Q: The target is an HTH HARE-type domain-containing protein from Bacteroidota, possibly just one domain of it: MLNKLTLHEAIIEVLESKPGKKATTQEIASEINSKKLYIRKDKQQLPAYQVMMRTKLAKGRYHHLFDFMEPDIVKLKNIYTLK

The starting binder is a nanobody: EVQLVESGGGLVQPGGSLRLSCAASGFTISDHVMSWVRQAPGKGLEWVSYITMILGTTNYADSVKGRFTISRDNSKNTLYLQMNSLRAEDTASYYCARVDLSRVRYDVWGQGTLVTVSS

Predicted starting complex, target first:
């Protein structure tokens, strides 16, 4: 029942496997659901708008991890390298 | 107690191979992004490679792509770096490190293991 990943960590996992480390919010949500990388408390499928809210909004808490390109593309920033 | 301990460094000729190990304790390595970072004598830190959490996606610095392979054995809680086709410029102390995603920094480091590539 407990998630091993937070939602932002699940989004990272999806994006790391994508060309250019980017995908639409719908693609991200679908992969999180199909691989069960993050399960909501109510057990409902994660909708694309929650991916958008976490990456674009959330008072900017996750802007150090993600770039959001309108209308619906999330790109993972290059945050693990010491360049 | 959270700890990383590297081993496997040594002296090797150009073109040779080494495998580095990093044994983790106090946490599960597959719950974290794990990195290899190196420091050549008198130089700054240079990122080498990372492996992601559950999915285990890997990425490499351009300078090592095709020659180095990061991997892990979750049953041994151990991270590896296989280094092939070694060059003199790979001479460095090699560190494994755990990524803190909330602070975008490495929050746990090993002591390092020295790799010397010399004729």
């Amino acid at each position: 029942m407990l998630n091993k990943l937070t939602l932002h960590e699940a989004i990272i996992e999806v994006l790391e496997s994508k060309p250019g480390k980017k995908a639409t919010t719908q693609e991200i949500a679908s992969e999180i659901n199909s691989k069960k990388l993050y399960i909501r408390k109510d057990k409902q499928q994660l909708p694309a708008y929650q991916v958008m809210m976490r990456t674009k909004l959330a008072k900017g808490r996750y802007h150090h991890l993600f770039d959001f390109m309108e209308p619906d593309i999330v790109k993972l920033k290059n945050i693990y390298t010491l360049k | 107690e959270v700890q990383l301990v590297e081993s496997g460094g040594g002296l090797v000729q150009p073109g040779g191979s080494l495998r580095l190990s990093c044994a983790a304790s106090g946490f599960t390595i597959s719950d974290h992004v794990m990195s290899w970072v190196r420091q050549a004598p008198g130089k700054g830190l240079e990122w080498v490679s990372y492996i992601t959490m559950i999915l285990g996606t890997t990425n490499y610095a351009d300078s090592v792509k095709g020659r180095f392979t990061i991997s892990r054995d979750n049953s041994k809680n151990t991270l590896y770096l296989q280094m092939n086709s070694l060059r003199a410029e790979d001479t460095a102390s090699y560190y494994c490190a755990r990524v803190d995603l909330s602070r975008v920094r490495y929050d746990v480091w090993g002591q390092g293991t020295l790799v010397t590539v010399s004729s």

How does it sit?

A: The structures and effects described here all come from computer prediction, not measurement. Numbering runs sequentially along each chain, not by an antibody scheme. The binder's CDR2 lies across the target's helix bearing E9, I12, E13 and E16, hydrogen bonding to E13, E16 and nearby K21. CDR3 reaches the target's I12, H64, I79 and Y80, while framework residues V37, L45 and W47 meet the target's tail at T81 and L82.

Q: Does S102D+V104P favour binding or disfavour it?

A: Favours it, by prediction, so this mutant becomes the incumbent. In CDR3, S102 grazes the target's H64, and D102 grazes H8 as well. P104 keeps valine's packing against the target's H64 and I79. Proline may stiffen the loop and aspartate may suit the histidines, but their contributions can't be separated.

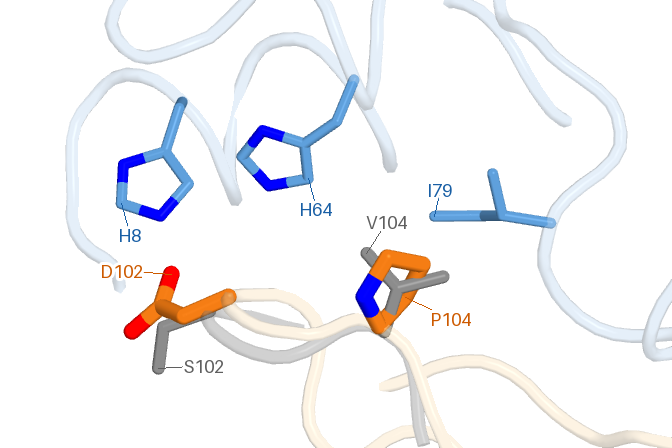
S102D+V104P near the target's H8, H64 and I79, with old side chains gray, new ones orange and target residues blue. These views use one predicted model apiece and draw its polar contacts as dashes; the description keeps to bonds found in a majority of the models.

Q: Would L101Y+P104F be preferred over the incumbent for engaging the target?

A: No, the incumbent is predicted to bind far better. In CDR3, L101 nestles against the target's I12, L65 and Y80, and P104 against H64 and I79. The mutant has no reliable placement; two aromatic rings may overcrowd this patch.

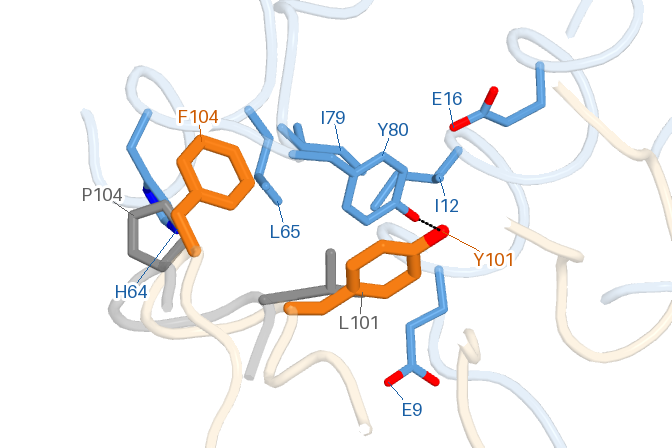
L101Y+P104F with the target's I12, H64, L65, I79 and Y80.

Q: Up, down, or flat: how does L101Y+Y106F affect binding?

A: Sharply down, in the prediction. Y101 keeps leucine's contacts and adds hydrogen bonds to the target's E16 and Y80. Further along CDR3, F106 still touches the target's L82 but lacks the hydroxyl that bonded to Y80's backbone. Burying a polar group at 101 might be costly, though the contacts don't settle the cause.

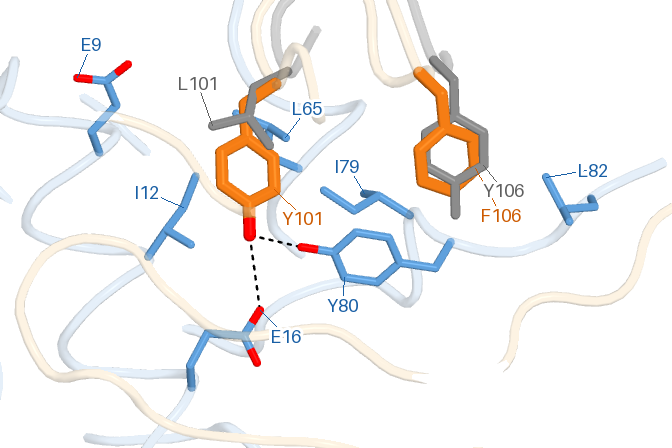
L101Y+Y106F with the target's I12, E16, Y80 and L82.

Q: If N59I+Y106Q were built, would it beat the incumbent at binding?

A: Probably not; it is expected to fall far short. N59, in CDR2, only brushes the target's K21, while Y106 engages Y80 and L82. The mutant's pose is too uncertain to show whether removing a polar group at 59 or a ring at 106 matters more.

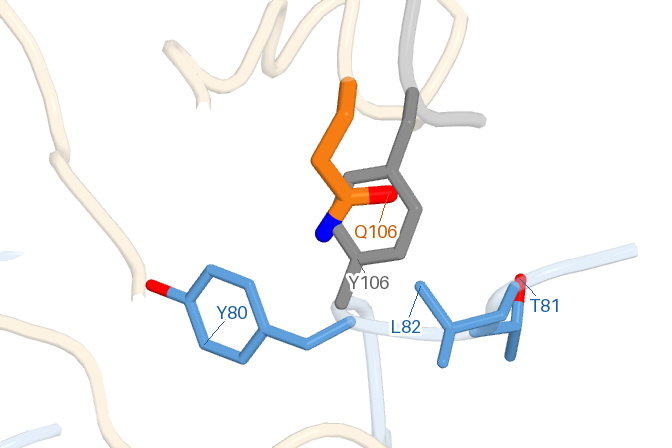
Y106Q with the target's Y80, T81 and L82.

Q: Is M53S+P104I better, worse, or the same as the incumbent for binding?

A: Much worse, as modelled. M53 stretches from CDR2 across the target's L5, E9 and E13, a surface serine is too short to cover. Isoleucine at 104 also gives up proline's backbone constraint. Either could explain why no dependable complex emerges.

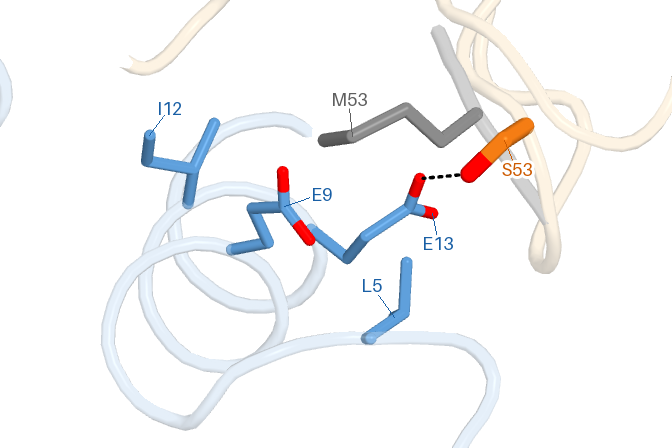
M53S with the target's L5, E9, I12 and E13.

Q: Does L55K+Y106L leave the target bound more firmly than the incumbent does?

A: No, far less firmly, by prediction. L55, in CDR2, rests on the target's E13 and L37. Lysine brings a charge near both E13 and the target's like-charged K35, and leucine at 106 can't hydrogen bond as tyrosine does. Without a trustworthy pose, the cause stays open.

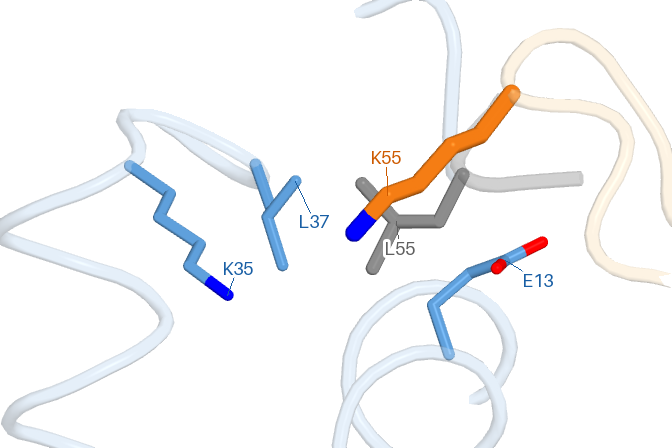
L55K with the target's E13, K35 and L37.

Q: Does V99M favour binding or disfavour it?

A: Neither, the prediction suggests. Valine and methionine both pack against the target's Y80 from CDR3. The binder's D102 gains hydrogen bonds to the target's H8 and H64, while its W47 leaves T81. The longer chain fits without evident advantage, and the incumbent stays.

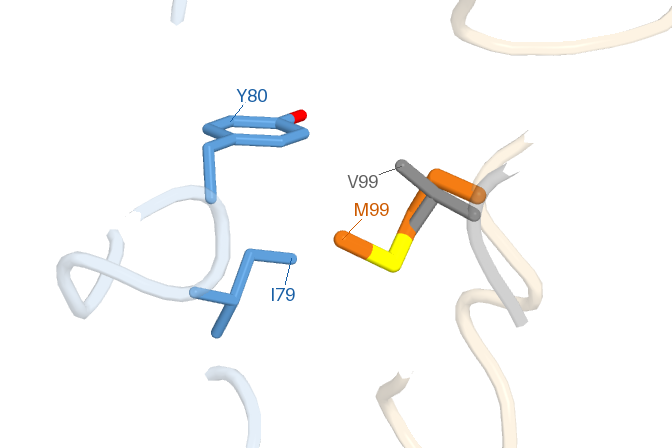
V99M with the target's I79 and Y80.

Q: Would D31S+M53R be preferred over the incumbent?

A: No, the incumbent's computed binding is far better. Serine removes the salt bridge from D31, in CDR1, to the target's K4. Arginine at 53 might seem suited to the target's E9 and E13, but it also brings charge to hydrophobic L5 and I12. The mutant finds no convincing pose.

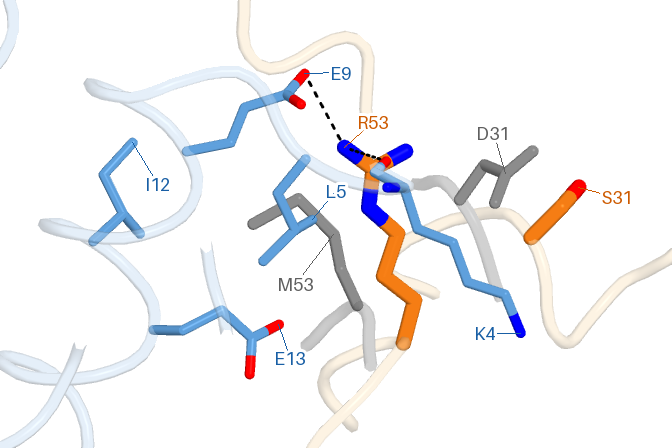
D31S+M53R with the target's K4, L5, E9, I12 and E13.

Q: Up, down, or flat for D31E+Y106K?

A: Flat, as predicted. The binder's E31 only grazes the target's K4, losing the salt bridge, and K106 makes no lasting contact. The binder's R103 picks up the target's H64, which may compensate. Neither that bridge nor Y106 seems indispensable.

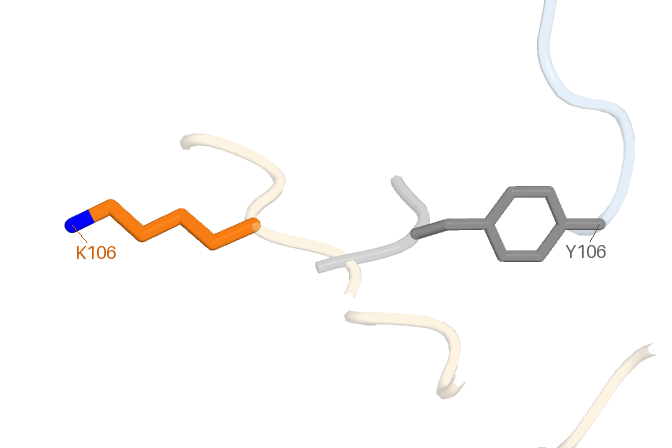
Y106K, with the old binder laid onto the new pose and no target residue close enough to draw.

Q: If Y50F+L55I were built, would it beat the incumbent?

A: Probably not; it is expected to fall short. In CDR2, F50 still lies against the target's E16 and Y80 but loses tyrosine's hydrogen bonds to E16 and K21. I55 keeps leucine's contacts. The likelier cost is a ring left beside charged groups it can't bond with.

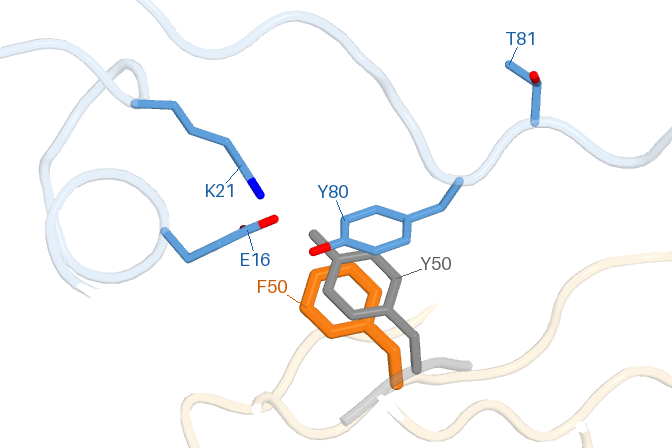
Y50F with the target's E16, K21, Y80 and T81.

Q: Is T57L better, worse, or the same for binding?

A: Worse, by prediction. In CDR2, threonine packs against the target's E16, and leucine reaches S17 too. That extra contact puts a nonpolar group on polar surface, which may offer it little.

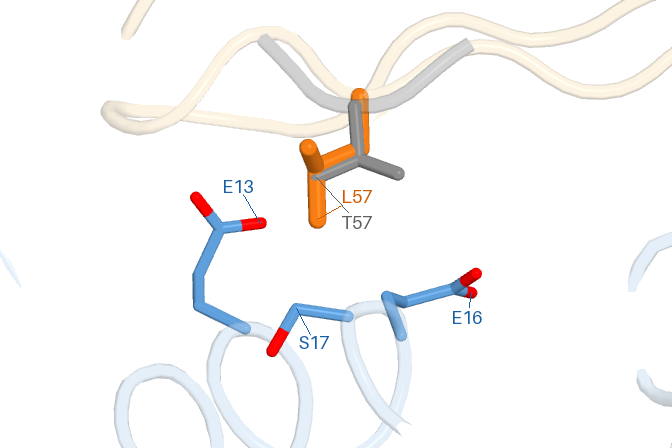
T57L with the target's E13, E16 and S17.

Q: Does D31I leave the target bound more firmly?

A: Yes, more firmly in the prediction, making this the incumbent. Isoleucine trades the salt bridge with the target's K4 for light contact with K4 and L5, and the binder's L45 regains the target's L82. An exposed salt bridge often earns little, and a nonpolar side chain may better suit L5 and lysine's hydrocarbon stem.

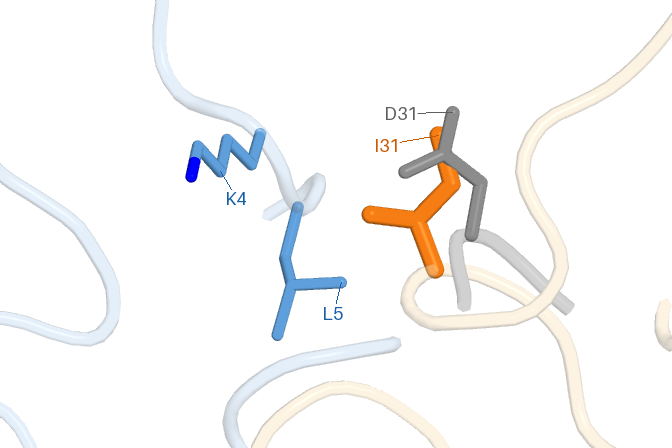
D31I with the target's K4 and L5.

Q: Does I31L+T57I favour binding or disfavour it?

A: Neither, as modelled. L31 packs against the target's K4, and I57 adds the target's S17 to threonine's E16 contact. Isoleucine shares threonine's branching near the backbone, so it may fit better than leucine does, unless L31 masks a cost.

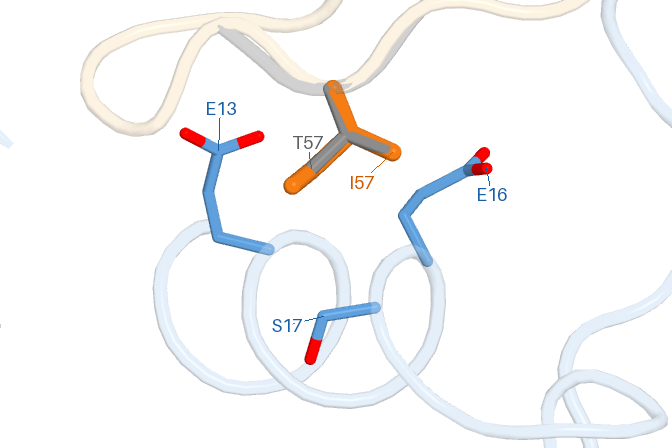
T57I with the target's E13, E16 and S17.

Q: Would I31S+M53S be preferred over the incumbent?

A: No, the incumbent is expected to bind far better. Two small polar residues replace the nonpolar chains over the target's K4, L5, E9, I12 and E13. The pose becomes unreliable, plausibly because that patch is left uncovered.

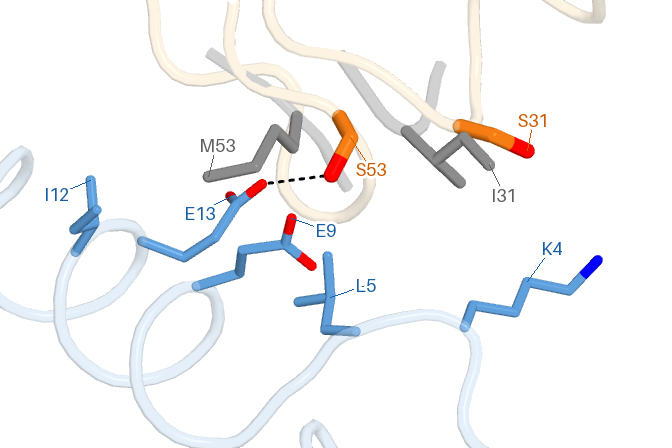
I31S+M53S with the target's K4, L5, E9, I12 and E13.

Q: Up, down, or flat for L55I?

A: Flat, by prediction. Isoleucine keeps the backbone hydrogen bond to the target's E13 and the packing on E13 and L37, though it loses K35. This tolerance points to Y50F as the liability in the earlier pair, albeit on a different incumbent.

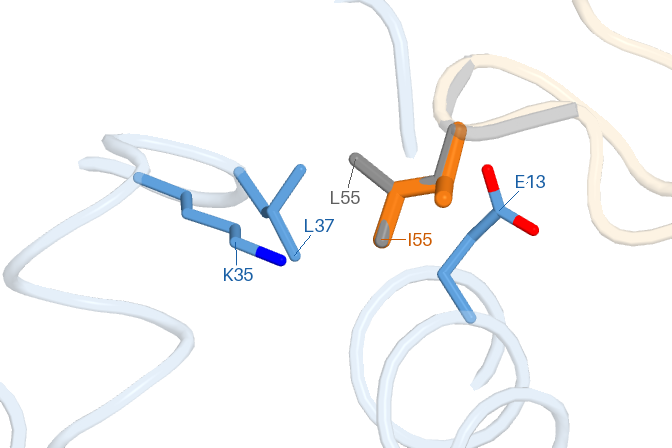
L55I with the target's E13, K35 and L37.

Q: If M53S+Y106F were built, would it beat the incumbent?

A: Probably not; it falls far short in the prediction. S53 hydrogen bonds to the target's E13 but gives up methionine's packing on L5, E9, I12 and E13. F106 loses the bond to the target's Y80, and the binder's D102 ends up near like-charged E9. Lost coverage at 53 is a plausible cause, though not an isolated one.

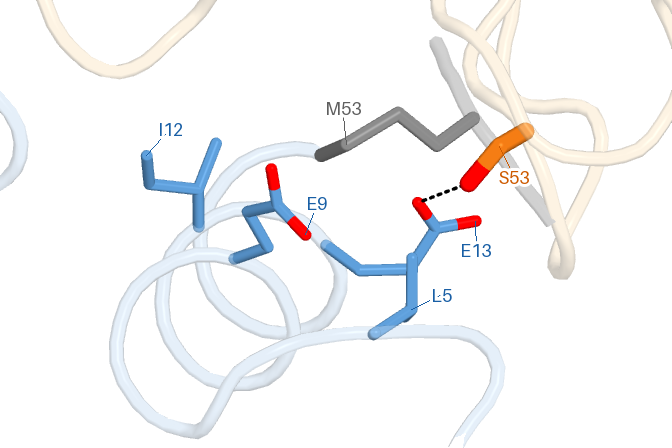
M53S with the target's L5, E9, I12 and E13.

Q: Is T52R+M53K better, worse, or the same?

A: Far worse, as computed, with no credible pose. In CDR2, T52 hydrogen bonds to the target's E13 and sits against E16, beside M53. Positive charges suit that acidic helix in principle, but these long chains may disrupt the close fit.

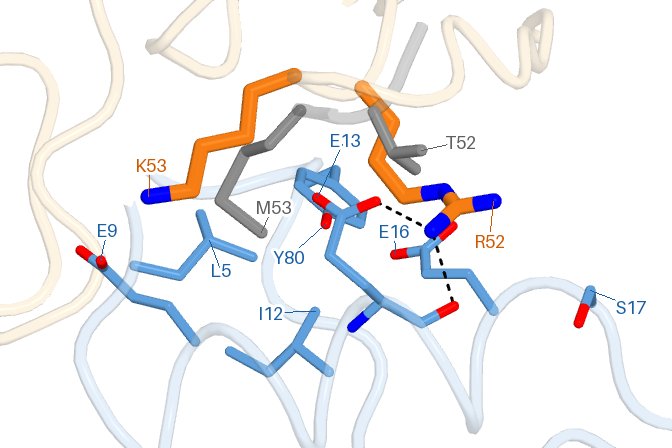
T52R+M53K with the target's L5, E9, I12, E13 and E16.

Q: Does Y50A+V99M leave the target bound more firmly?

A: Yes, more firmly by prediction, and it becomes the incumbent. A50 gives up tyrosine's hydrogen bonds to the target's E16 and K21 but still touches Y80. M99 packs against Y80 where valine now only brushes it. The binder's W47 also reaches Y80, and its N59 bonds to E16. Removing the ring, which Y50F retains, may let these neighbours close in. V99M alone is neutral on an earlier incumbent, so the gain may come from A50 or the combination.

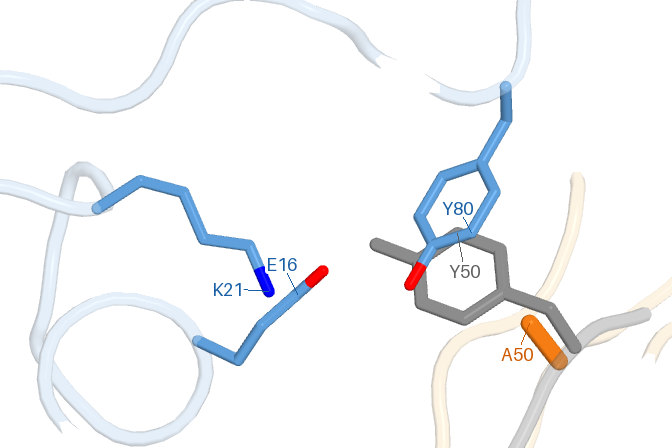
Y50A with the target's E16, K21 and Y80.

Q: Does D102Y favour binding or disfavour it?

A: Neither, the prediction suggests. Tyrosine exchanges aspartate's hydrogen bond to the target's H8 for packing on H8, Y62 and H64 and a bond to R61's backbone. Meanwhile the binder's M53 loses the target's I12, and its I54 loses K4, perhaps cancelling the gain.

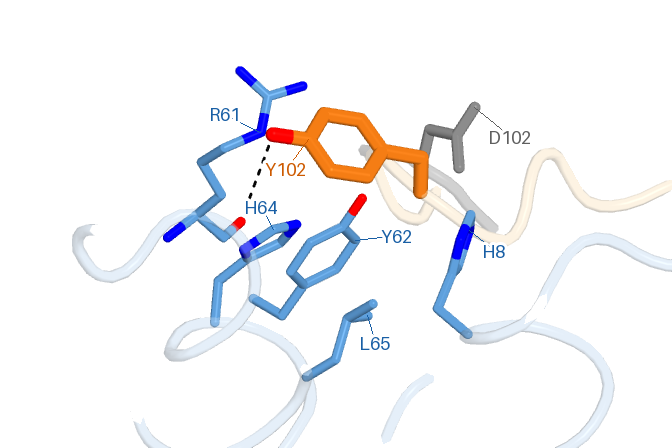
D102Y with the target's H8, R61, Y62 and H64.

Q: Which design comes out best?

A: The one carrying D31I+Y50A+V99M+S102D+V104P, predicted to bind far better than the start, with a confidently modelled interface: EVQLVESGGGLVQPGGSLRLSCAASGFTISIHVMSWVRQAPGKGLEWVSAITMILGTTNYADSVKGRFTISRDNSKNTLYLQMNSLRAEDTASYYCARMDLDRPRYDVWGQGTLVTVSS

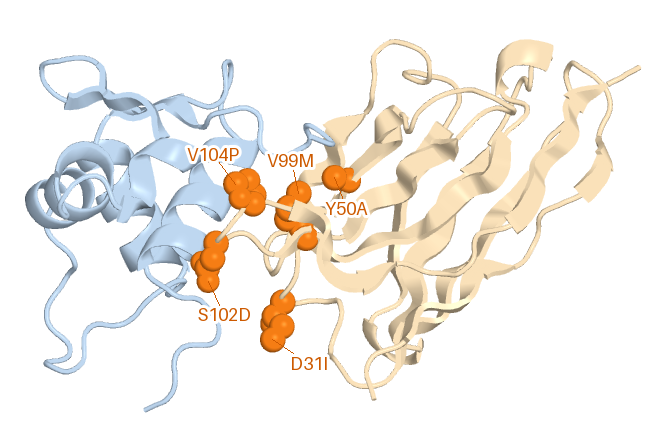
The final complex, with the target pale blue, the binder pale orange and side chains that differ from the start as orange spheres.

Q: What does this target want from a binder?

A: The predictions favour a close-fitting CDR2 on the acidic helix. The binder's T52 and the backbone of 54 and 55 hydrogen bond to the target's E13, M53 covers L5, E9 and I12, and leucine or isoleucine at 55 meets L37. Threonine suits 57, and N59 bonds to the target's E16 and K21.

They also favour nonpolar packing around the target's Y80, from the binder's V33, W47, a small A50 and M99. In CDR3, L101 meets the target's I12 and P104 meets L65 and I79, while 102 accepts aspartate or tyrosine beside H8 and H64. The binder's V37 and Y106 cover the target's L82, and isoleucine at 31 is preferred to aspartate beside K4.

They disfavour leucine at 57 and probably phenylalanine at 50. Serine or positive charge at 53 and tyrosine at 101 also look best avoided, though that evidence comes only from paired changes. Extra contacts and opposite charges alone don't assure better predicted binding.